Q: What are the two sequences?

A: The target is an RNA polymerase sigma-32 factor-like protein from Ramlibacter tataouinensis, possibly a single domain: MVRDQDDIAIAFSLWEQARKELAEAENRLYDRRKANTDPKALDVLDAEIAVLRVRADRLLGQAIEALREQANKLSGGQRRPDRPGKKN

The starting binder is a nanobody, numbered sequentially along its chain: QVQLQESGGGLVQAGDSLRLSCTTSGSLSSIFFVGWFRQAPGEEREFGASITNTGGTLYADSVKGRFTISRDNAKNTVYLQMNSLKAEDTAVYYCAAVRRSSSSSSSYDEYWGQGTQVTVSS

The predicted pose of the binder on its target:
């Protein structure tokens, strides 16, 4: 059974992975721009970065929604008793 | 563990500005997400604004252009500057923070503050 804590951890883990992939692609563009003036090769990498950015933004939105849903289920941010989870 | 303390709430008039603060008990540099949420009486808590450890910001449409989120790592504080306040901004404002668990790279800890009341009279 997936807990609210697990939902949040999954969502932020996916978002963090997407952020890493985006950062790696941005670093490749930076390196290629310094070493290569072929505008077609740079256009391909720019398109990849745009897709990765949209994905990272979508995953962040999902993580934010997971936080909102937890708060609405747990008055005052308390963890629900029937969920397996970390201890205080 | 991380404790969050909101401050800066109060009673203001429509059109006024107010700045909320969310201060963390630990280093803000270890917290990769801080978000402000709000809850009006009888309503569900809703997202307002967020800022990440890399400085990226996101705003709900209802506050975009009026609210600005920022962070000051030296003071372990995230700010929400609220301008052009309206009666519908009346709510309890909560900050939430997320950090990676120090003992597991696949585990995350989330923390909520107790909230600060913002009341905007018309």
């Amino acid at each position: 059974m997936v807990r609210d804590q697990d939902d949040i951890a999954i969502a932020f883990s996916l978002w963090e992975q997407a952020r890493k992939e985006l950062a790696e692609a941005e670093n490749r563009l930076y390196d290629r721009r310094k070493a290569n003036t072929d505008p077609k090769a740079l256009d391909v990498l720019d398109a990849e970065i745009a897709v990765l950015r949209v994905r990272a933004d979508r995953l962040l939105g999902q993580a934010i929604e997971a936080l909102r849903e937890q708060a609405n289920k747990l008055s005052g941010g308390q963890r629900r008793p029937d969920r397996p989870g970390k201890k205080n | 563990q991380v404790q969050l303390q909101e401050s800066g709430g109060g009673l203001v008039q429509a059109g006024d500005s107010l700045r909320l603060s969310c201060t963390t008990s630990g280093s803000l540099s270890s917290i990769f997400f801080v978000g402000w949420f709000r809850q009006a009486p009888g309503e569900e808590r809703e997202f307002g604004a967020s800022i990440t450890n890399t400085g990226g910001t996101l705003y709900a449409d209802s506050v975009k252009g009026r609210f600005t989120i920022s962070r000051d790592n030296a003071k372990n504080t995230v700010y929400l500057q609220m301008n052009s306040l309206k009666a519908e901004d009346t709510a309890v404002y909560y900050c939430a923070a997320v950090r990676r668990s120090s003992s597991s790279s696949s585990s995350y800890d989330e923390y909520w503050g107790q909230g600060t009341q913002v009341t905007v009279s018309s």

Q: Where do they meet?

A: On the target's helices, where hydrophobic F12, W15, L60, I64 and L67 lie alongside charged E16, R19 and R68. The nanobody uses all three CDR loops and part of its framework. Nothing here is measured: all structures and outcomes are model predictions. Each design is compared with the reference, the best so far, initially the starting sequence.

Q: What does F33S + R100W do to the binder?

A: It ranks far worse. Originally, F33 in CDR1 packs against target F12, L60, I64 and L67, while R100 in CDR3 forms a salt bridge with target E16. The variant has no reliable pose. Serine probably leaves the hydrophobic patch uncovered, though neither mutation is tested alone.

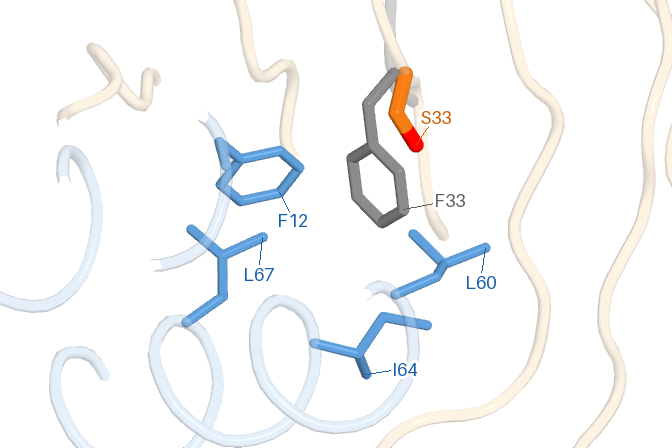
F33S, overlaid on the earlier pose, near target F12, L60, I64 and L67, with the old side chain gray, the new orange and target residues blue. These views use one predicted model apiece and draw its polar contacts as dashes; some don't hold up in repeat predictions, and the text doesn't count them.

Q: And E110G, in CDR3?

A: It is predicted to be tolerated, without improving on the reference. Glutamate packs against target I8, L67 and Q70, hydrogen-bonds to Q70 and pairs with K86. Glycine only grazes the first three, so those interactions appear dispensable.

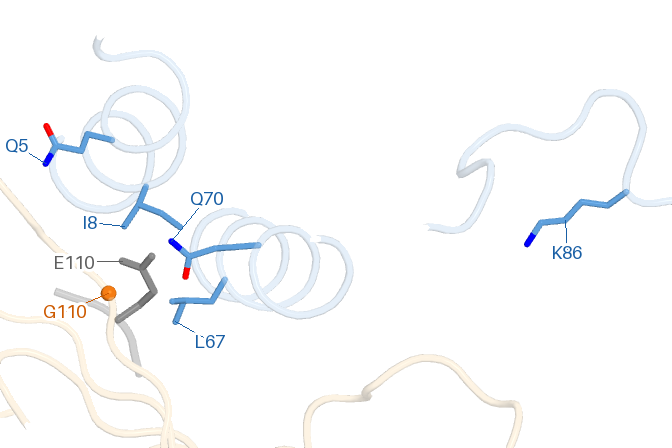
E110G beside target I8, L67, Q70 and K86.

Q: How does L58I + Y108K fare?

A: It ranks worse, and its placement is uncertain. Binder L58 in CDR2 only brushes target I64, whereas Y108 in CDR3 lies against target A9, F12 and S13 and hydrogen-bonds to E16. Losing that broad ring is the likelier cause.

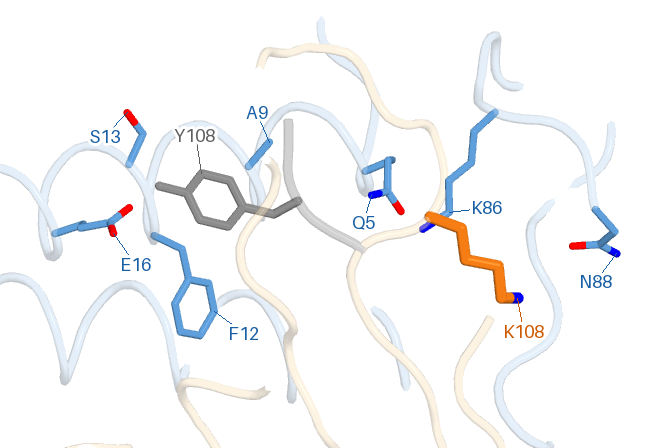
Y108K, overlaid on the earlier pose, near target A9, F12, S13 and E16.

Q: What about V98W + S106E, both in CDR3?

A: The pair is predicted to be very damaging, leaving no dependable pose. Binder V98 sits against target F12 and L67, where tryptophan may not fit. S106 has no lasting contact, but its mutation could contribute.

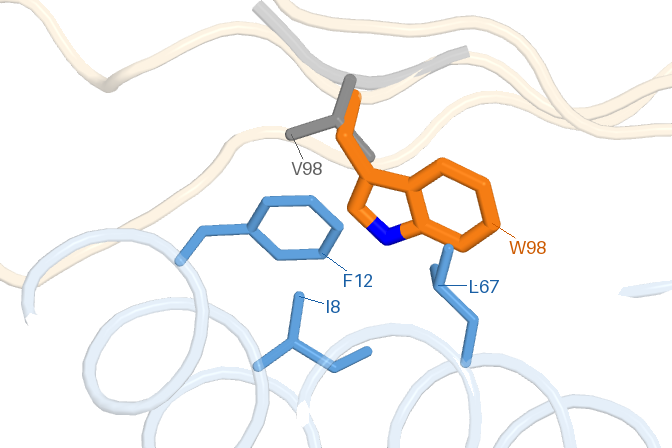
V98W, overlaid on the earlier pose, near target I8, F12 and L67.

Q: What happens with N53D, in CDR2?

A: This design ranks better and becomes the reference. Asparagine's hydrogen bond to target R19 turns into a salt bridge. Aspartate keeps nearly the same shape while adding a complementary charge, which plausibly explains the gain.

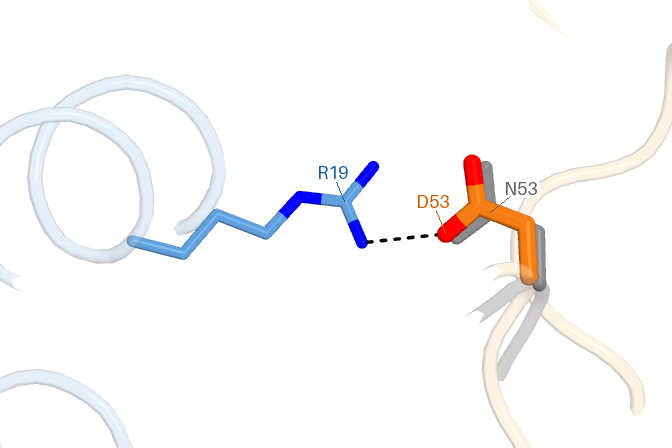
N53D beside target R19.

Q: And F33H + L58R?

A: That ranks far worse, with no trustworthy pose. Binder L58 makes only glancing contact with target L60 and I64, but F33 packs against both, plus F12 and L67. Histidine, though aromatic, is smaller and more polar, probably a poor match for that patch.

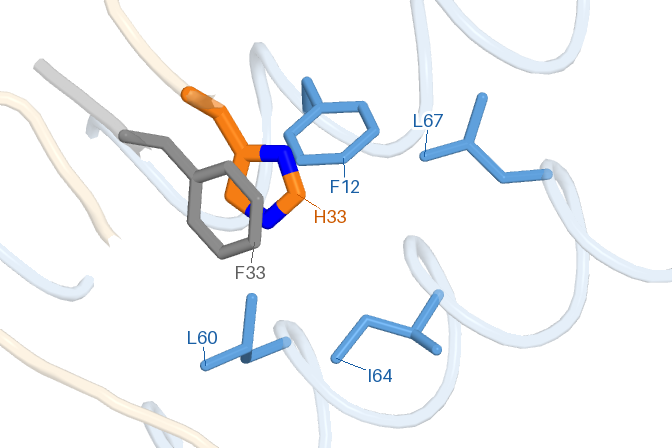
F33H near target F12, L60, I64 and L67.

Q: How about F33I + T54S?

A: The prediction is very damaging. Isoleucine keeps target F12 and I64 but loses L60 and L67. The pose shifts, separating binder V98 from target L67 and binder E110 from target I8. Position 54 in CDR2 skims target R19 either way, which suggests that position 33 needs phenylalanine's shape as well as its hydrophobicity.

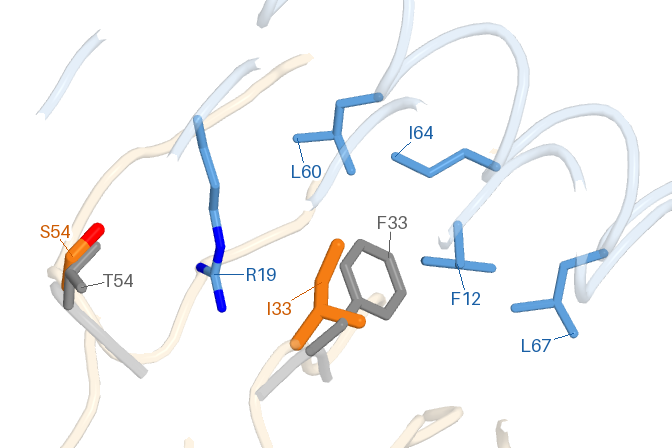
F33I + T54S with target F12, R19, L60, I64 and L67.

Q: What does R100N do?

A: Its rank is essentially unchanged, so the reference stays. Arginine pairs with target E16 but also sits near positively charged target R19. Asparagine makes no stable contact, so the lost attraction and the relieved repulsion may cancel.

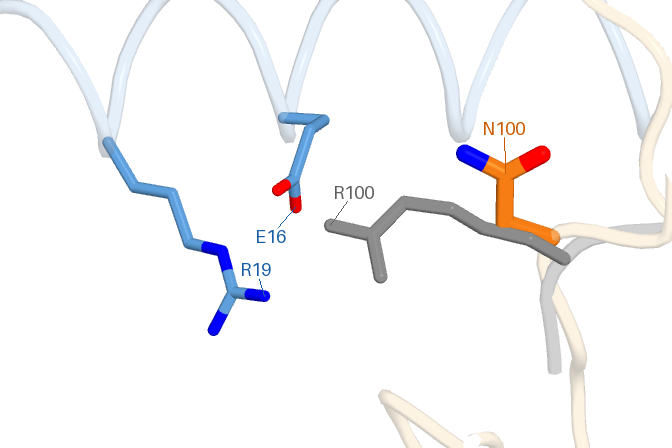
R100N near target E16 and R19.

Q: And F32Y + E110S?

A: These are predicted to be tolerated, but are not kept. In CDR1, tyrosine retains phenylalanine's packing on target F12 and W15, reaches E16 and R19, and hydrogen-bonds to E16. Serine trades glutamate's contacts with target I8, L67 and Q70 for a hydrogen bond to Q5. New hydrogen bonds need not mean a net gain.

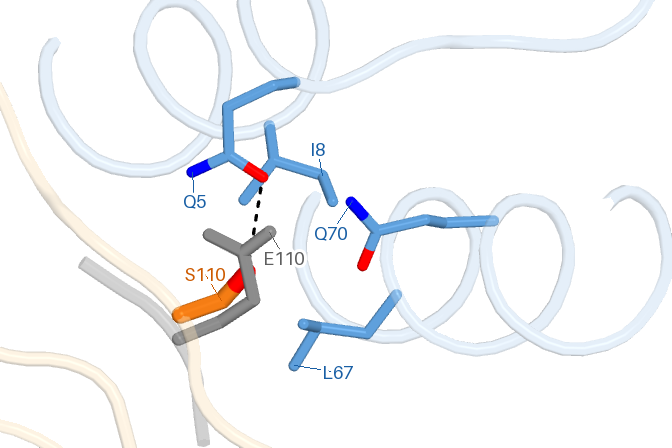
E110S with target Q5, I8, L67 and Q70.

Q: What about F32I + R100Y?

A: The combination is predicted to be advantageous and is carried forward. Binder I32 keeps target W15 and exchanges F12 for E16. Y100 packs against target E16 in place of the salt bridge, while binder Y108 loses its hydrogen bond to E16. Packing there without a positive charge near target R19 may help, but neither mutation can be credited alone.

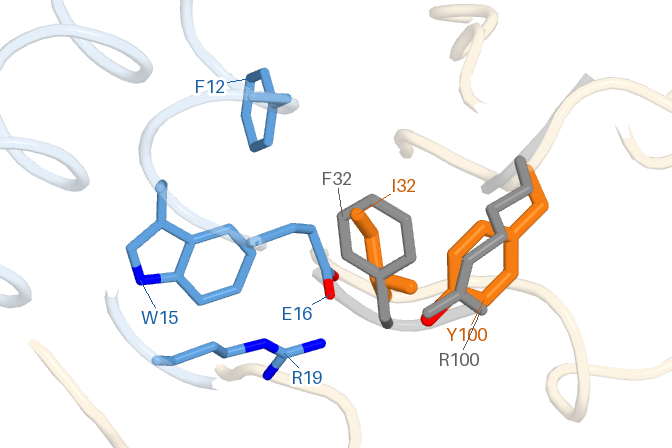
F32I + R100Y with target F12, W15, E16 and R19.

Q: How does F33M + D53W compare?

A: It ranks far worse. Methionine keeps only target F12 out of phenylalanine's partners, and tryptophan rests on target R19 without aspartate's charge pairing. The binder shifts, losing its Y108 packing on target E16, E110 packing on I8 and W112 hydrogen bond to Q70. Either mutation could be responsible.

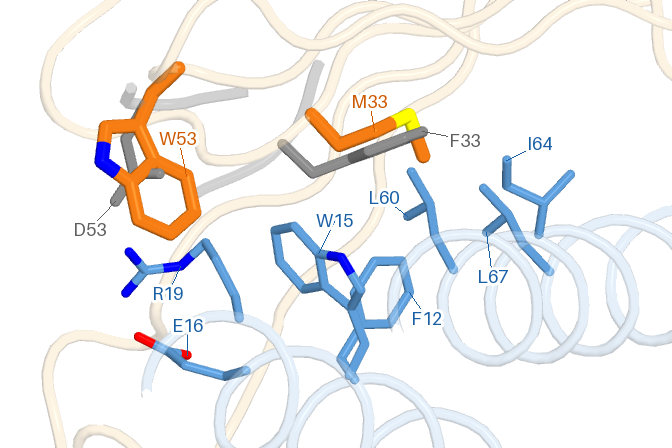
F33M + D53W with target F12, R19, L60, I64 and L67.

Q: And S50T, in CDR2?

A: This is predicted to be highly damaging. Serine just grazes target I64, and with threonine no convincing pose emerges. The contacts do not explain so large an effect, though there may be no room for the extra methyl group.

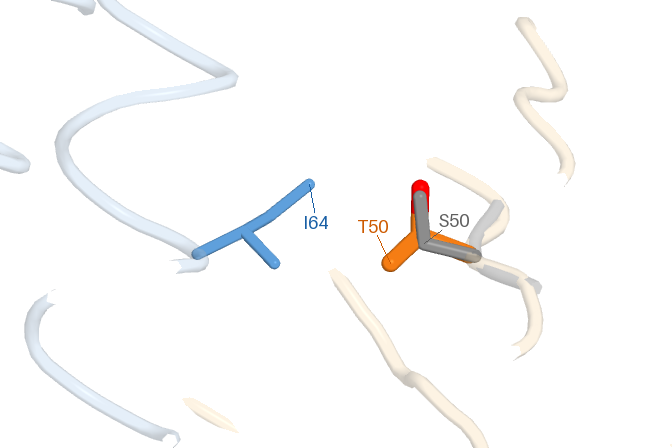
S50T, overlaid on the earlier pose, near target I64.

Q: What does D53S + T54V do?

A: It ranks worse. Serine gives up the salt bridge to target R19. Valine packs against R19, which threonine only skims, and binder I32 picks up target F12, but this packing apparently cannot replace the charge pair.

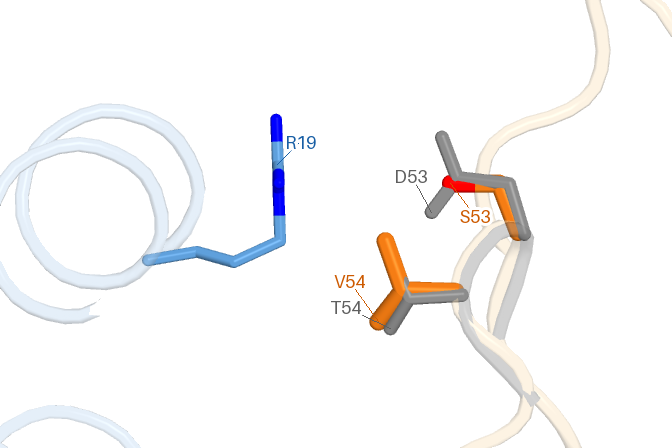
D53S + T54V beside target R19, with the old binder overlaid on the new pose.

Q: How about T52Y, in CDR2?

A: The design ranks much worse. Threonine packs against target W15. Tyrosine adds R19 and L60, and binder L58 also settles against target L60. Those gains do not explain the drop; the larger ring perhaps crowds the site.

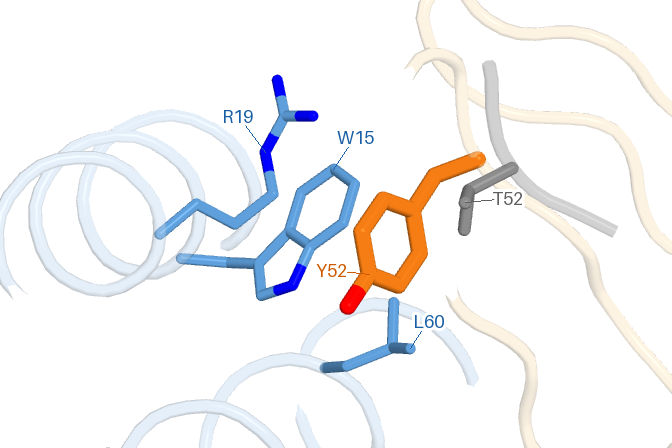
T52Y with target W15, R19 and L60.

Q: And L58R + E110P?

A: This ranks better and takes over as the reference. Where leucine only brushes target I64, arginine forms a salt bridge with target D57 and a hydrogen bond to its backbone. Proline packs against target Q5 and I8, giving up L67 and Q70. The new charge pair is an appealing explanation, although proline may also help by stiffening CDR3. The result also points to histidine as the problem in F33H + L58R.

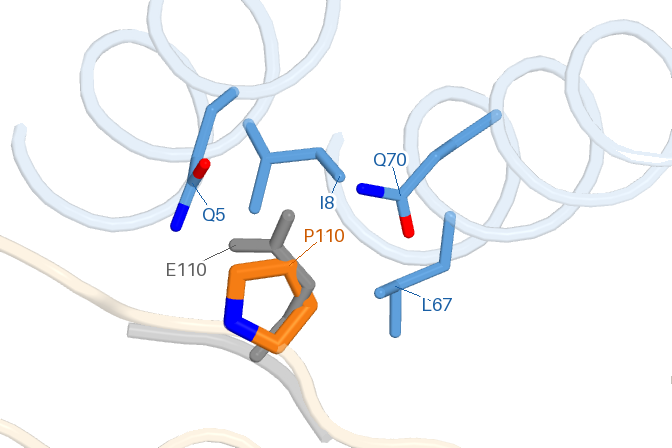
E110P with target Q5, I8, L67 and Q70.

Q: What about S102R + S104G, in CDR3?

A: They are predicted to be tolerated, with no clear gain, and are not kept. Neither position holds a steady contact before or after, which fits the outcome, although binder I32 registers packing on target E16.

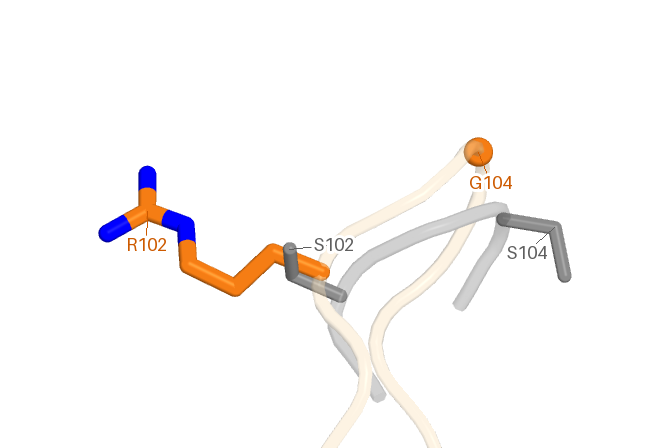
S102R + S104G, with no target residue close enough to be drawn.

Q: Which design is best overall?

A: The one carrying F32I + N53D + L58R + R100Y + E110P, which ranks far better than the start and has a confidently predicted interface: QVQLQESGGGLVQAGDSLRLSCTTSGSLSSIIFVGWFRQAPGEEREFGASITDTGGTRYADSVKGRFTISRDNAKNTVYLQMNSLKAEDTAVYYCAAVRYSSSSSSSYDPYWGQGTQVTVSS

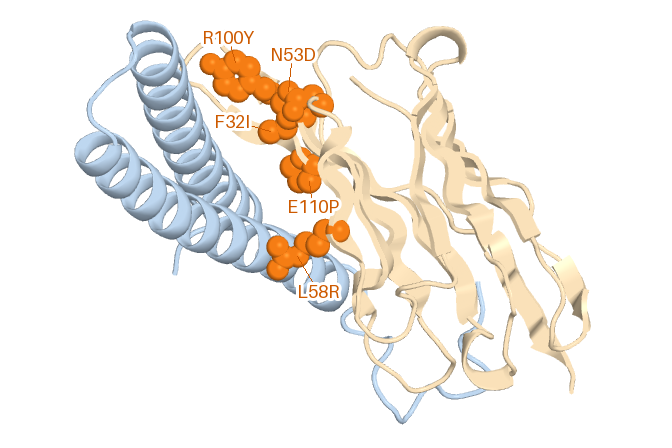
The final complex, with the target pale blue, the binder pale orange and the side chains that differ from the start as orange spheres.

Q: What does this target want from a binder?

A: The predictions favor a hydrophobic center with matched charges around it. Binder F33 covers target F12, L60, I64 and L67, and every design replacing it ranks far worse, though always alongside another mutation. Compact V98 and aromatic Y108 also pack against target F12. Framework F37, F47 and W112 extend the cover over target I64 and L67, and E44 pairs with target R68, but none of these is varied.

Around that center, the predictions favor aspartate at binder position 53 for target R19 and, in combination with P110, arginine at 58 for target D57. Binder positions 32, 100 and 110 accept varied side chains, with isoleucine, tyrosine and proline in the best design, although Y100 holds no steady contact in the final complex. The changes to avoid are replacing F33, removing the charge at 53, enlarging S50 or T52, and probably putting a bulky residue at 98 or losing the ring at 108.